Tuning a minibinder against an HNH endonuclease

The target is a NUMOD4 motif-containing HNH endonuclease from Jeotgalibaca porci, possibly a single domain of it.

Target sequence: MYFSTEKEVWKDIEGYEGLYMVSSDGEVKRMERKVYPPNGGVGIMKERILKGNANTSGYYRVFLSKDSKVKTKYIHRLVAKHFINNNNNYKEINHINGIKEDNRVENLEWVTREENVRHALINNLSDAVLTTDEVDEILSRSEVRAKDFAKKFEVSESTIFSIRSGRTWSSYTGIK

Starting design: SGEIDYEEIYNPIVVIYQSIKKIIEDIKLLIRLIKEGKEKDKPVIKFLKAKIQYQLNDLKNLIIHLIKLIIENIKRALSS

Modelled complex:
């Protein structure tokens, strides 16, 4: 469905010009080309959107062929390299919403390794900044409003609700 | 007859083969370091064990991906 105000843009993948392209929406396609089988004739290799798969860490990849060699390319790196300026020569790419399958250009940013680690601790698991003592206080003082604990512990109200409901910290608290 | 995309199937097979070779190389290195028994290699042995476990899980994911692609290609060929 259409939720973007930006039109999808396609660029040749560097080193694979005429063979593969990457889009600003995180799609990779194989371009149509003629093929010449050993037994003669002319065939057509059809244009096709490549299906990616995730590695153990959850990053999506495609397998590209050139000169009889197959290489693994990670989609988030292809998108960032072709569509996002990297003047500071950062080495890592962060998924802003934390969803590694979402390789749209607007969800990607170049970061340092240090920044990427900090982002994961603060933005993806905000309840990871609480101690067991703080979690114990949140549960023992049920009369305190979630907004007041959120202010006290510098976390979101959602973090407090999640602890109290057992959606998070359940391995420690035993709730649900 | 028609709609089997051989590149779509072949490329994952090549990557699987490459993964198996890397895993075998890492296992051979692990065995050699264990047999040598040098104290300085204990952290490397620990890291290498973890790396091999990561690589084996990734190999599983690659094989599942290949199986899904084969099934999809057969469905396309049969639905012509």
């Amino acid at each position: 469905m259409y939720f973007s105000t930006e039109k999808e843009v396609w660029k040749d993948i560097e080193g694979y010009e005429g063979l593969y392209m990457v889009s600003s929406d995180g799609e990779v396609k194989r371009m149509e080309r003629k093929v010449y089988p050993p037994n003669g004739g002319v065939g057509i290799m059809k244009e096709r959107i490549l299906k990616g798969n995730a590695n153990t860490s959850g990053y999506y990849r495609v397998f590209l062929s050139k000169d009889s060699k197959v290489k693994t390319k990670y989609i988030h790196r292809l998108v960032a390299k072709h569509f996002i300026n990297n003047n500071n020569n950062y080495k890592e790419i962060n998924h802003i919403n934390g969803i590694k399958e979402d390789n749209r250009v607007e969800n990607l940013e170049w970061v340092t390794r240090e920044e990427n680690v900090r982002h994961a601790l603060i933005n993806n698991l905000s309840d990871a900044v609480l101690t067991t003592d703080e979690v114990d206080e949140i549960l023992s003082r049920s009369e305190v409003r979630a907004k007041d604990f959120a202010k006290k512990f510098e976390v979101s109200e959602s973090t407090i609700f999640s602890i109290r409901s057992g959606r998070t910290w359940s391995s420690y608290t035993g709730i649900k | 007859s028609g709609e089997i995309d051989y590149e779509e199937i072949y490329n994952p097979i090549v990557v699987i083969y490459q993964s198996i070779k890397k895993i075998i190389e890492d296992i051979k290195l692990l065995i050699r370091l264990i047999k040598e028994g040098k104290e300085k290699d204990k952290p490397v042995i620990k890291f290498l064990k973890a790396k091999i476990q990561y690589q084996l899980n990734d190999l599983k994911n690659l094989i599942i991906h290949l199986i899904k692609l084969i099934i999809e290609n057969i469905k396309r060929a049969l639905s012509s």

The 80-residue binder meets the target with two helices. Near the start of the first, Asp5 and Glu7 pair with target Arg30, and Asp5 also with target Arg48. Farther along, the helix rests on target Phe63 and Val70. The second helix hydrogen-bonds to target Thr56 and Ser57, then runs past target Arg61 and Lys51.

Structures and outcomes alike are computed, and none is measured in an assay. Each variant is compared with the baseline, the best design so far, and its mutations carry forward only if it becomes the new baseline. Residues belong to the binder unless marked as the target's.

Glu7 forms a salt bridge with target Arg30 and lies against target Met45, while Pro43 has no steady contact. What do E7W and P43N do?

Prediction: binding is improved, and this becomes the baseline. Trp7 trades the salt bridge for packing on target Val35, Ile44 and Met45. Glu8 now pairs with target Arg48, and Asn61 bonds to the backbone of target Ala54. The indole may suit this nonpolar patch, but Asn43, though not in steady contact, could also help by removing a proline from the helix.

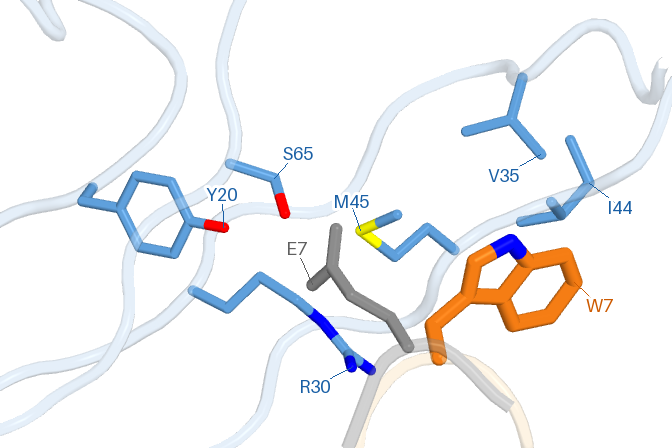
E7W near target Arg30, Val35, Ile44 and Met45, with the old side chain gray, the new one orange and the target's residues blue. The close-ups each come from a single predicted structure, whose polar contacts are dashed; the text goes by what most predictions agree on, which may be fewer bonds.

Asp5 bridges target Arg30 and Arg48. Asn11 bonds to target Ser65 and the Phe63 backbone, and touches target Val70. How do D5E and N11Q fare?

Prediction: a large loss, with no reliable pose to inspect. Both mutations keep the chemistry and add one carbon, so reach may matter at one or both sites.

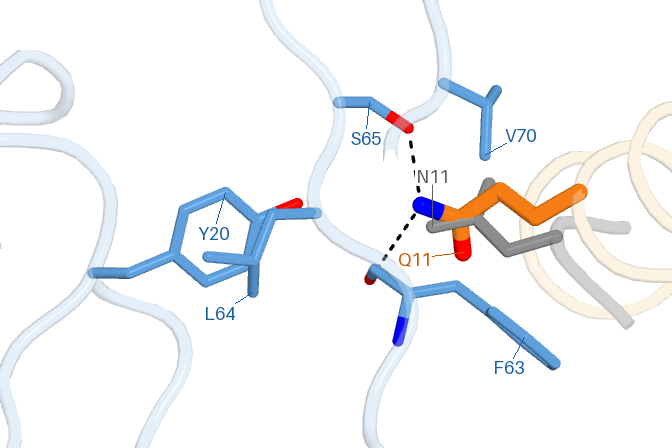
N11Q beside target Phe63, Ser65 and Val70.

Val14 rests on target Val70, and Arg76 sits near the like charge of target Arg48. What follows from V14M and R76V?

Prediction: binding is reduced. Met14 still touches target Val70, Val76 has no steady contact, and Asn61 loses its hydrogen bond. Any relief of repulsion may be outweighed by a poorer fit for methionine or by valine's low helix propensity.

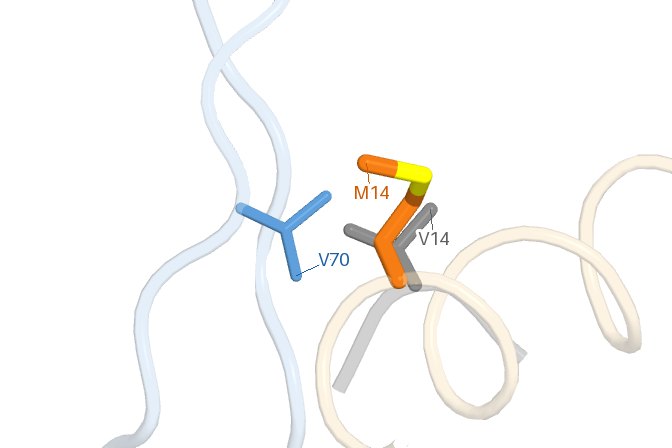
V14M beside target Val70.

Trp7 covers target Val35, Ile44 and Met45, while Ser19 makes no steady contact. What about W7E with S19L?

Prediction: binding is essentially unchanged. Glu7 pairs with target Arg30, bonds to target Tyr20 and keeps target Met45, while Leu19 finds no partner. Polar contacts may offset the lost packing, which cautions against crediting the earlier gain to tryptophan alone.

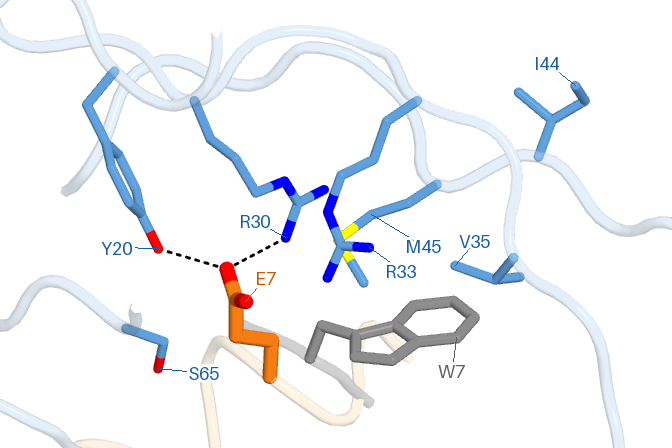
W7E among target Tyr20, Arg30, Val35 and Met45.

Tyr54 packs on target Thr56 and hydrogen-bonds to both it and target Ser57. Arg76 is still near target Arg48. What do Y54R and R76K bring?

Prediction: a loss. Arg54 only grazes target Thr56, Asn57 and Asp58 each lose a bond to that residue, and Lys76 retains the like charge. The tyrosine probably helps organize the bonds around this target loop.

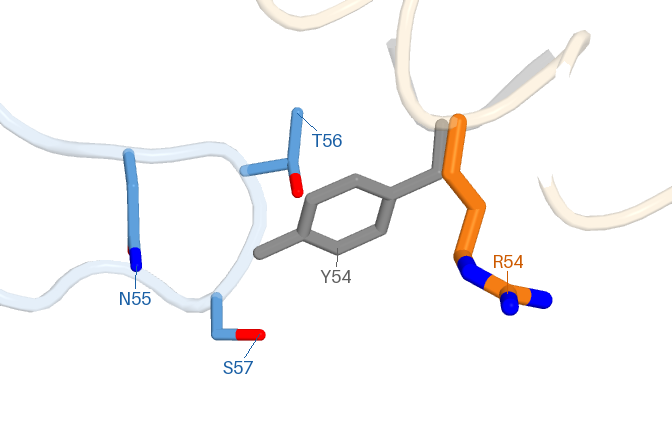
Y54R beside target Asn55, Thr56 and Ser57.

Asp5 pairs with target Arg30 and Arg48, and Glu8 with the latter. How does the design respond to D5S and E8D?

Prediction: binding is sharply reduced, and the binder cannot be placed with confidence. Removing one carboxylate and shortening the other plausibly weakens the hold on these arginines.

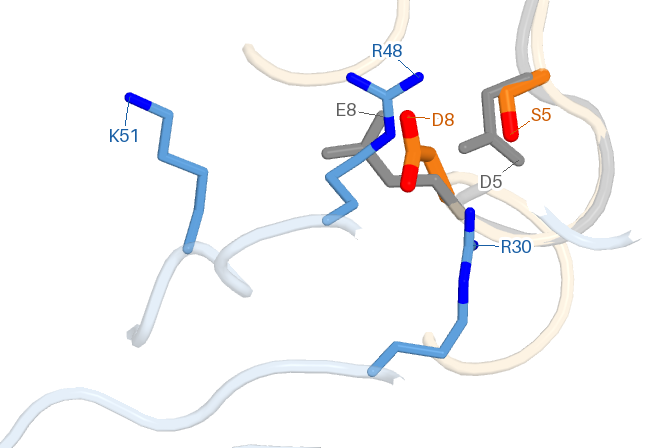
D5S and E8D near target Arg30 and Arg48, with the variant laid onto the baseline's pose.

Asp58 touches target Asn55, bonds to target Thr56 and pairs with target Arg61. Trp7 lies on its nonpolar patch. What happens with W7E and D58E?

Prediction: binding is reduced. Glu58 keeps the same partners and Glu7 pairs with target Arg30 and Arg33, but Glu8 lets go of target Arg48 and Tyr54 loses its backbone bond to target Thr56. Since W7E appeared earlier in a neutral variant, the longer acid at 58 is the likelier cause.

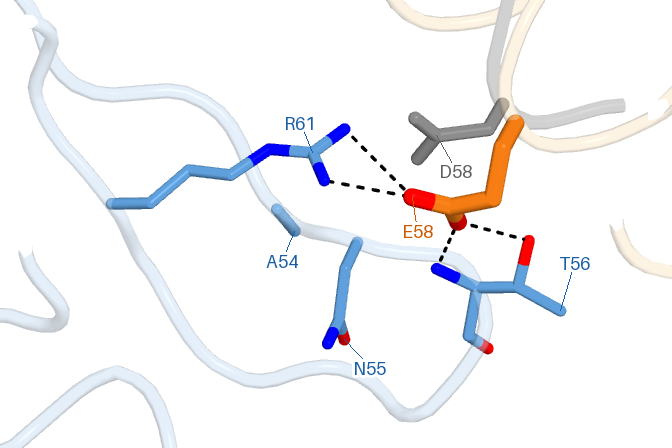
D58E beside target Asn55, Thr56 and Arg61.

Pro12 lies against target Phe63, and Leu33 has no steady contact. What is the effect of P12A and L33K?

Prediction: a gain, giving a new baseline. Ala12 keeps the contact, and Lys33 makes no steady one. Glu8 moves from target Arg48 to Arg30 and Leu50, Gln18 bonds to the backbone of target Val70, and Asn11 loses its bond to target Phe63. Alanine may let the helix settle more regularly, though neither mutation is tested alone.

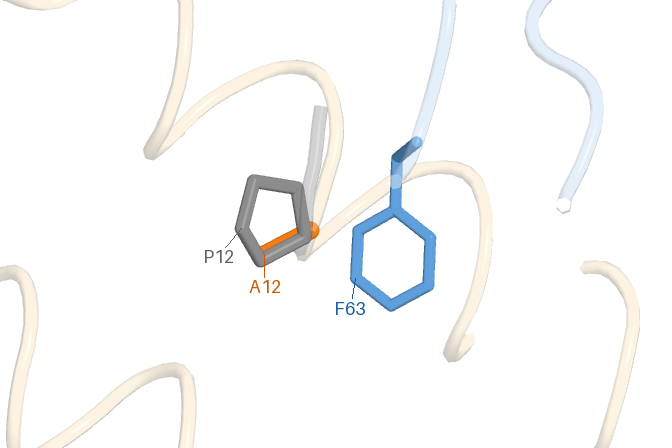
P12A against target Phe63.

Trp7 now touches target Val35 and Met45, and Asn11 touches target Val70. Where do W7R and N11F lead?

Prediction: binding is greatly reduced. Arg7 keeps both contacts and Phe11 lies on target Ser65 and Val70, but Glu8 and Asn61 lose their holds. A positive charge near target Arg30, a bulky ring at 11, or both may displace the binder.

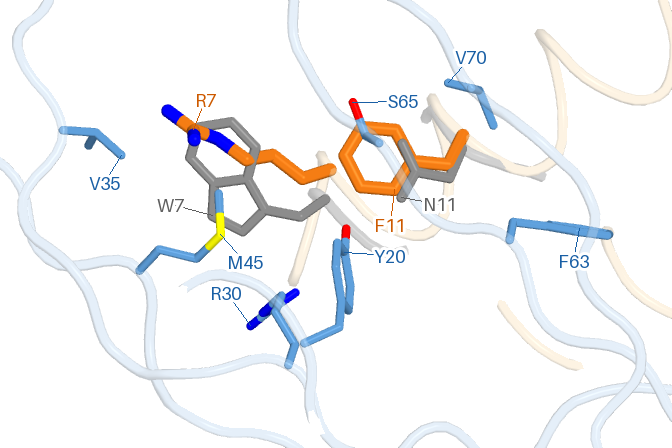
W7R and N11F near target Arg30, Val35, Met45, Ser65 and Val70.

Trp7 sits on target Val35 and Met45, Asp58 engages target Asn55, Thr56 and Arg61, and Ile64 has no steady contact. What do W7E, D58N and I64K do together?

Prediction: a loss. Asn58 has a hydrogen bond to target Arg61 in place of the salt bridge, and Lys64 finds no partner. Glu7 pairs with target Arg30 and Arg33, while Glu8 loses its contacts. The missing charge at 58 may contribute, as may competition between the glutamates.

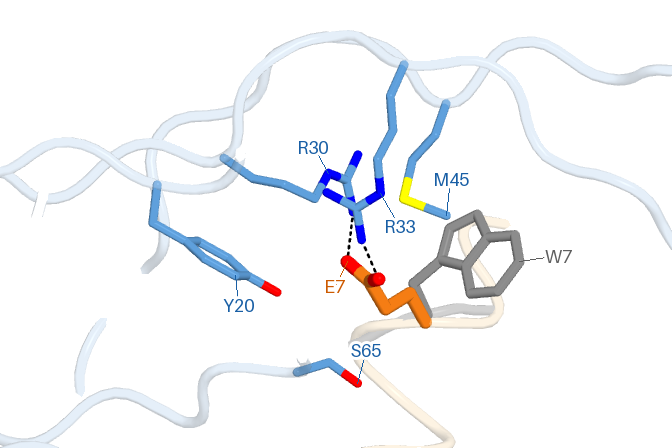
W7E near target Arg30, Arg33 and Met45, with the old binder laid onto the new pose.

Glu8 contacts target Arg30 and Leu50, Asn61 bonds to target Ala54, and Arg76 neighbors target Arg48. How do E8L, N61L and R76M compare?

Prediction: no appreciable change. Leu8 rests on target Arg48, Leu61 rests on target Asn55, and Met76 just brushes target Arg48. New packing and less repulsion may balance the lost polar bonds.

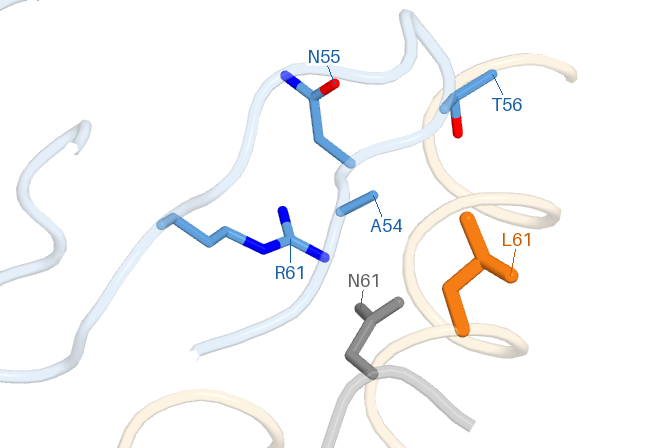
N61L beside target Ala54, Asn55 and Thr56.

Asp5 holds target Arg30 and Arg48, while Glu8 contacts target Arg30 and Leu50. What comes of D5N and E8Q?

Prediction: a large loss, and no trustworthy pose emerges. The amides preserve size but remove charge. Because the preceding variant tolerates an uncharged residue at 8, suspicion falls mainly on losing Asp5.

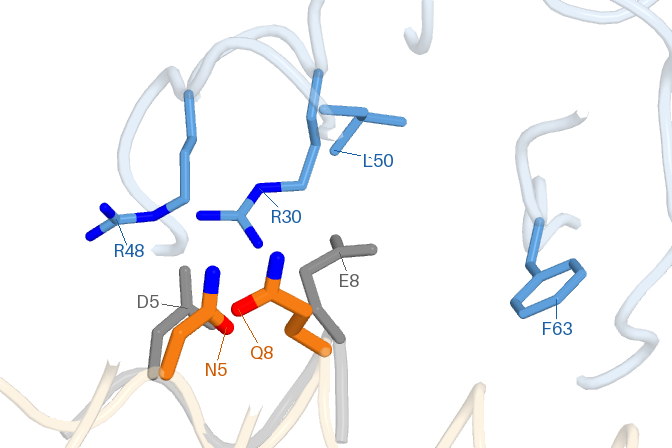
D5N and E8Q near target Arg30, Arg48 and Leu50, with the variant laid onto the baseline's pose.

His65 touches target Asn53 and Phe63, Lys68 has no steady contact, and Glu72 pairs with target Lys51. What do H65F, K68E and E72D change?

Prediction: binding is improved, and all three mutations join the baseline. Phe65 spans target Lys51, Asn53 and Phe63, Glu68 lies against target Lys51, and Asp72 keeps the salt bridge. Farther away, Asn43 engages target Arg164 and Ile175, and Phe47 reaches target Leu139. A nonpolar ring beside the lysine's stem and extra negative charge near its tip may both help.

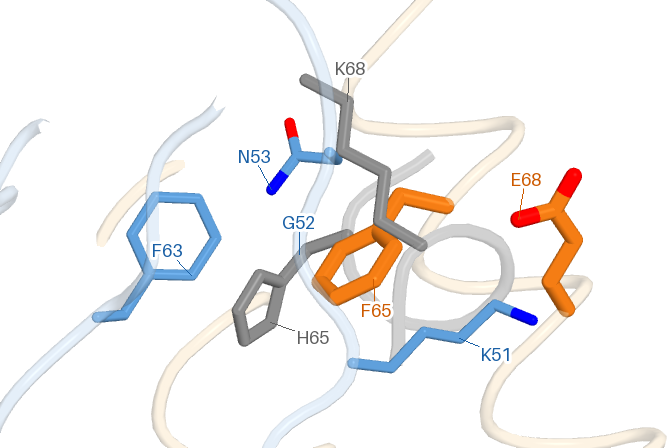
H65F and K68E near target Lys51, Asn53 and Phe63.

Lys33 grazes target Ser142, Tyr54 bonds to target Thr56 and Ser57, and Leu69 rests on target Lys51. How do K33F, Y54F and L69S turn out?

Prediction: binding is much reduced, and the pose shifts. Phe54 still packs on the loop but makes no hydrogen bonds to target Ser57, while Phe33 and Ser69 have no steady contacts. Both the missing hydroxyl and the lost leucine packing are plausible causes.

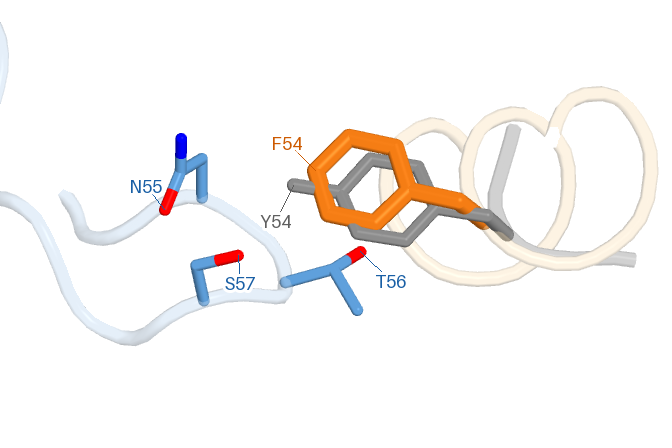
Y54F beside target Asn55, Thr56 and Ser57.

Trp7 lies on target Val35 and Met45, and Asp72 pairs with target Lys51. What results from W7E and D72E?

Prediction: a loss, with a shifted pose. Glu72 keeps the salt bridge. Glu7 pairs with target Arg30 and Arg33, but Glu8 again loses its contacts, and Asn43 its bond to target Arg164. Tryptophan may suit this baseline by leaving target Arg30 available to Glu8, although D72E could share the cost.

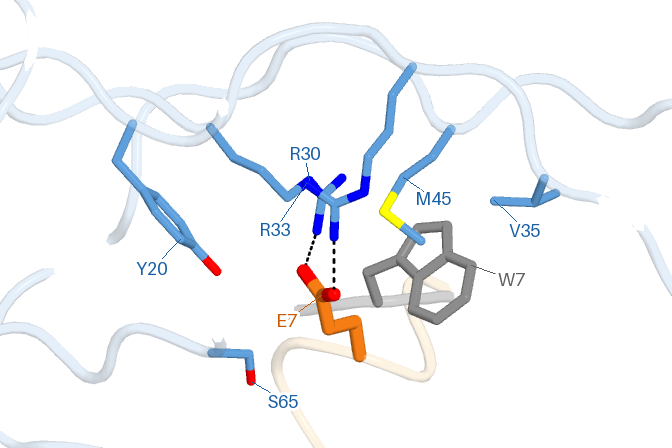
W7E among target Arg30, Arg33, Val35 and Met45.

Phe47 packs against target Asp136, Leu139, Thr173 and Ile175, while Ala50 skims target Thr173 and Gly174. What do F47M and A50T do?

Prediction: binding is about unchanged. Neither new residue makes a steady contact, and Asn43 loses its bond to target Arg164. This patch toward the target's C-terminus seems to contribute little despite the packing.

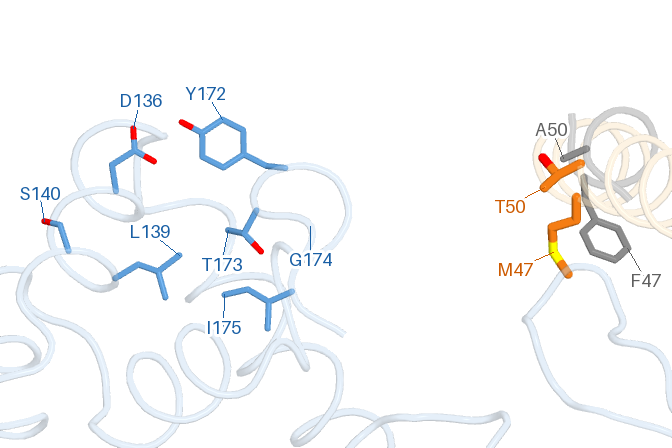
F47M and A50T near target Asp136, Leu139, Thr173 and Ile175.

Asn11 touches target Val70, and Asp58 engages target Asn55, Thr56 and Arg61. What is the outcome of N11G and D58S?

Prediction: a large loss. Both small residues hardly reach the target, Tyr54 loses bonds to target Thr56 and Ser57, and Glu8 loses its salt bridge. Serine probably cannot sustain the network around 58, and glycine may also loosen the first helix.

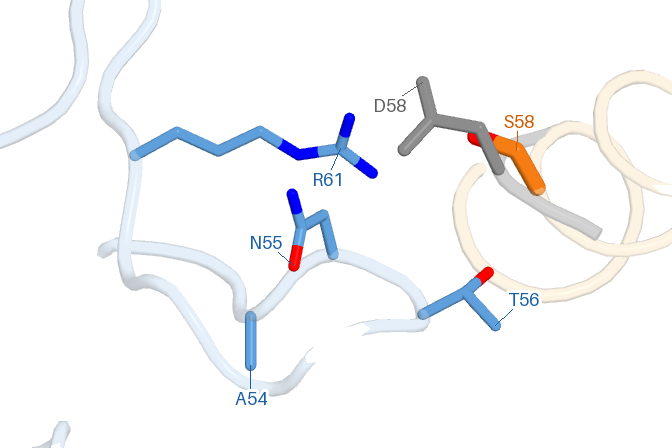
D58S beside target Asn55, Thr56 and Arg61.

Asp58 links target Thr56 and Arg61, and Leu69 lies on target Lys51. How does the design fare with D58E and L69F?

Prediction: binding is strongly reduced. Glu58 and Phe69 retain their partners, yet Tyr54 loses its hydrogen bonds to target Thr56 and Ser57. As in the earlier D58E variant, the longer acid appears to disturb its neighbor, and the larger ring at 69 may add to the loss.

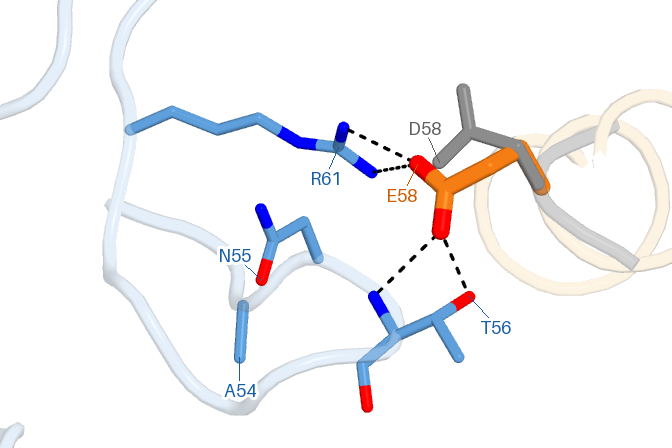
D58E next to target Ala54, Asn55, Thr56 and Arg61.

The best design overall carries E7W, P12A, L33K, P43N, H65F, K68E and E72D. Its predicted binding is greatly improved over the start, and its interface is modelled with confidence.

Final design: SGEIDYWEIYNAIVVIYQSIKKIIEDIKLLIRKIKEGKEKDKNVIKFLKAKIQYQLNDLKNLIIFLIELIIDNIKRALSS

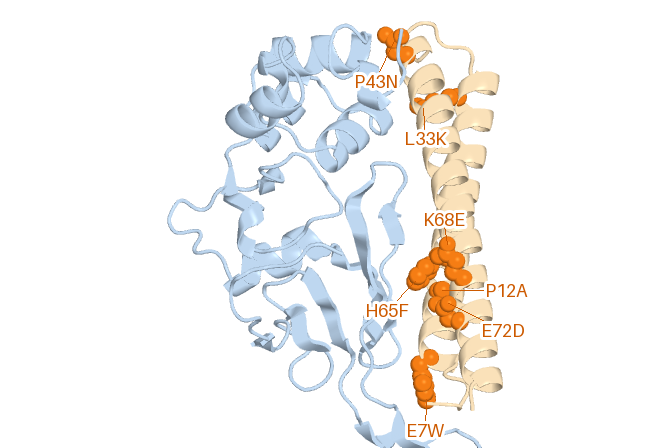
The whole final complex, with the target pale blue, the binder pale orange and the side chains that differ from the start as orange spheres.

What does this target want from a binder? Every variant combines mutations, so preferences at single positions are inferences. The predictions favor short acids at two apparent anchors: Asp5 against target Arg30 and Arg48, and Asp58 against target Thr56 and Arg61. Beside the latter, they favor Tyr54, with its ring and hydroxyl, on the target's Thr56–Ser57 loop.

Along the first helix, they favor tryptophan at 7 over target Val35 and Met45, and compact side chains such as Asn11, Ala12 and Val14 against target Phe63 and Val70. Around target Lys51, they favor nonpolar Phe65 and Leu69 together with acids at 68 and 72. Positions 8, 47, 50 and 61 look more forgiving.

The predictions argue against lengthening or neutralizing either anchoring aspartate, replacing Tyr54, putting a positive charge at 7, or greatly changing the size of residues 11 and 69. Even a mutation that keeps its own contacts can accompany a predicted loss, so check what happens to its neighbors' bonds too.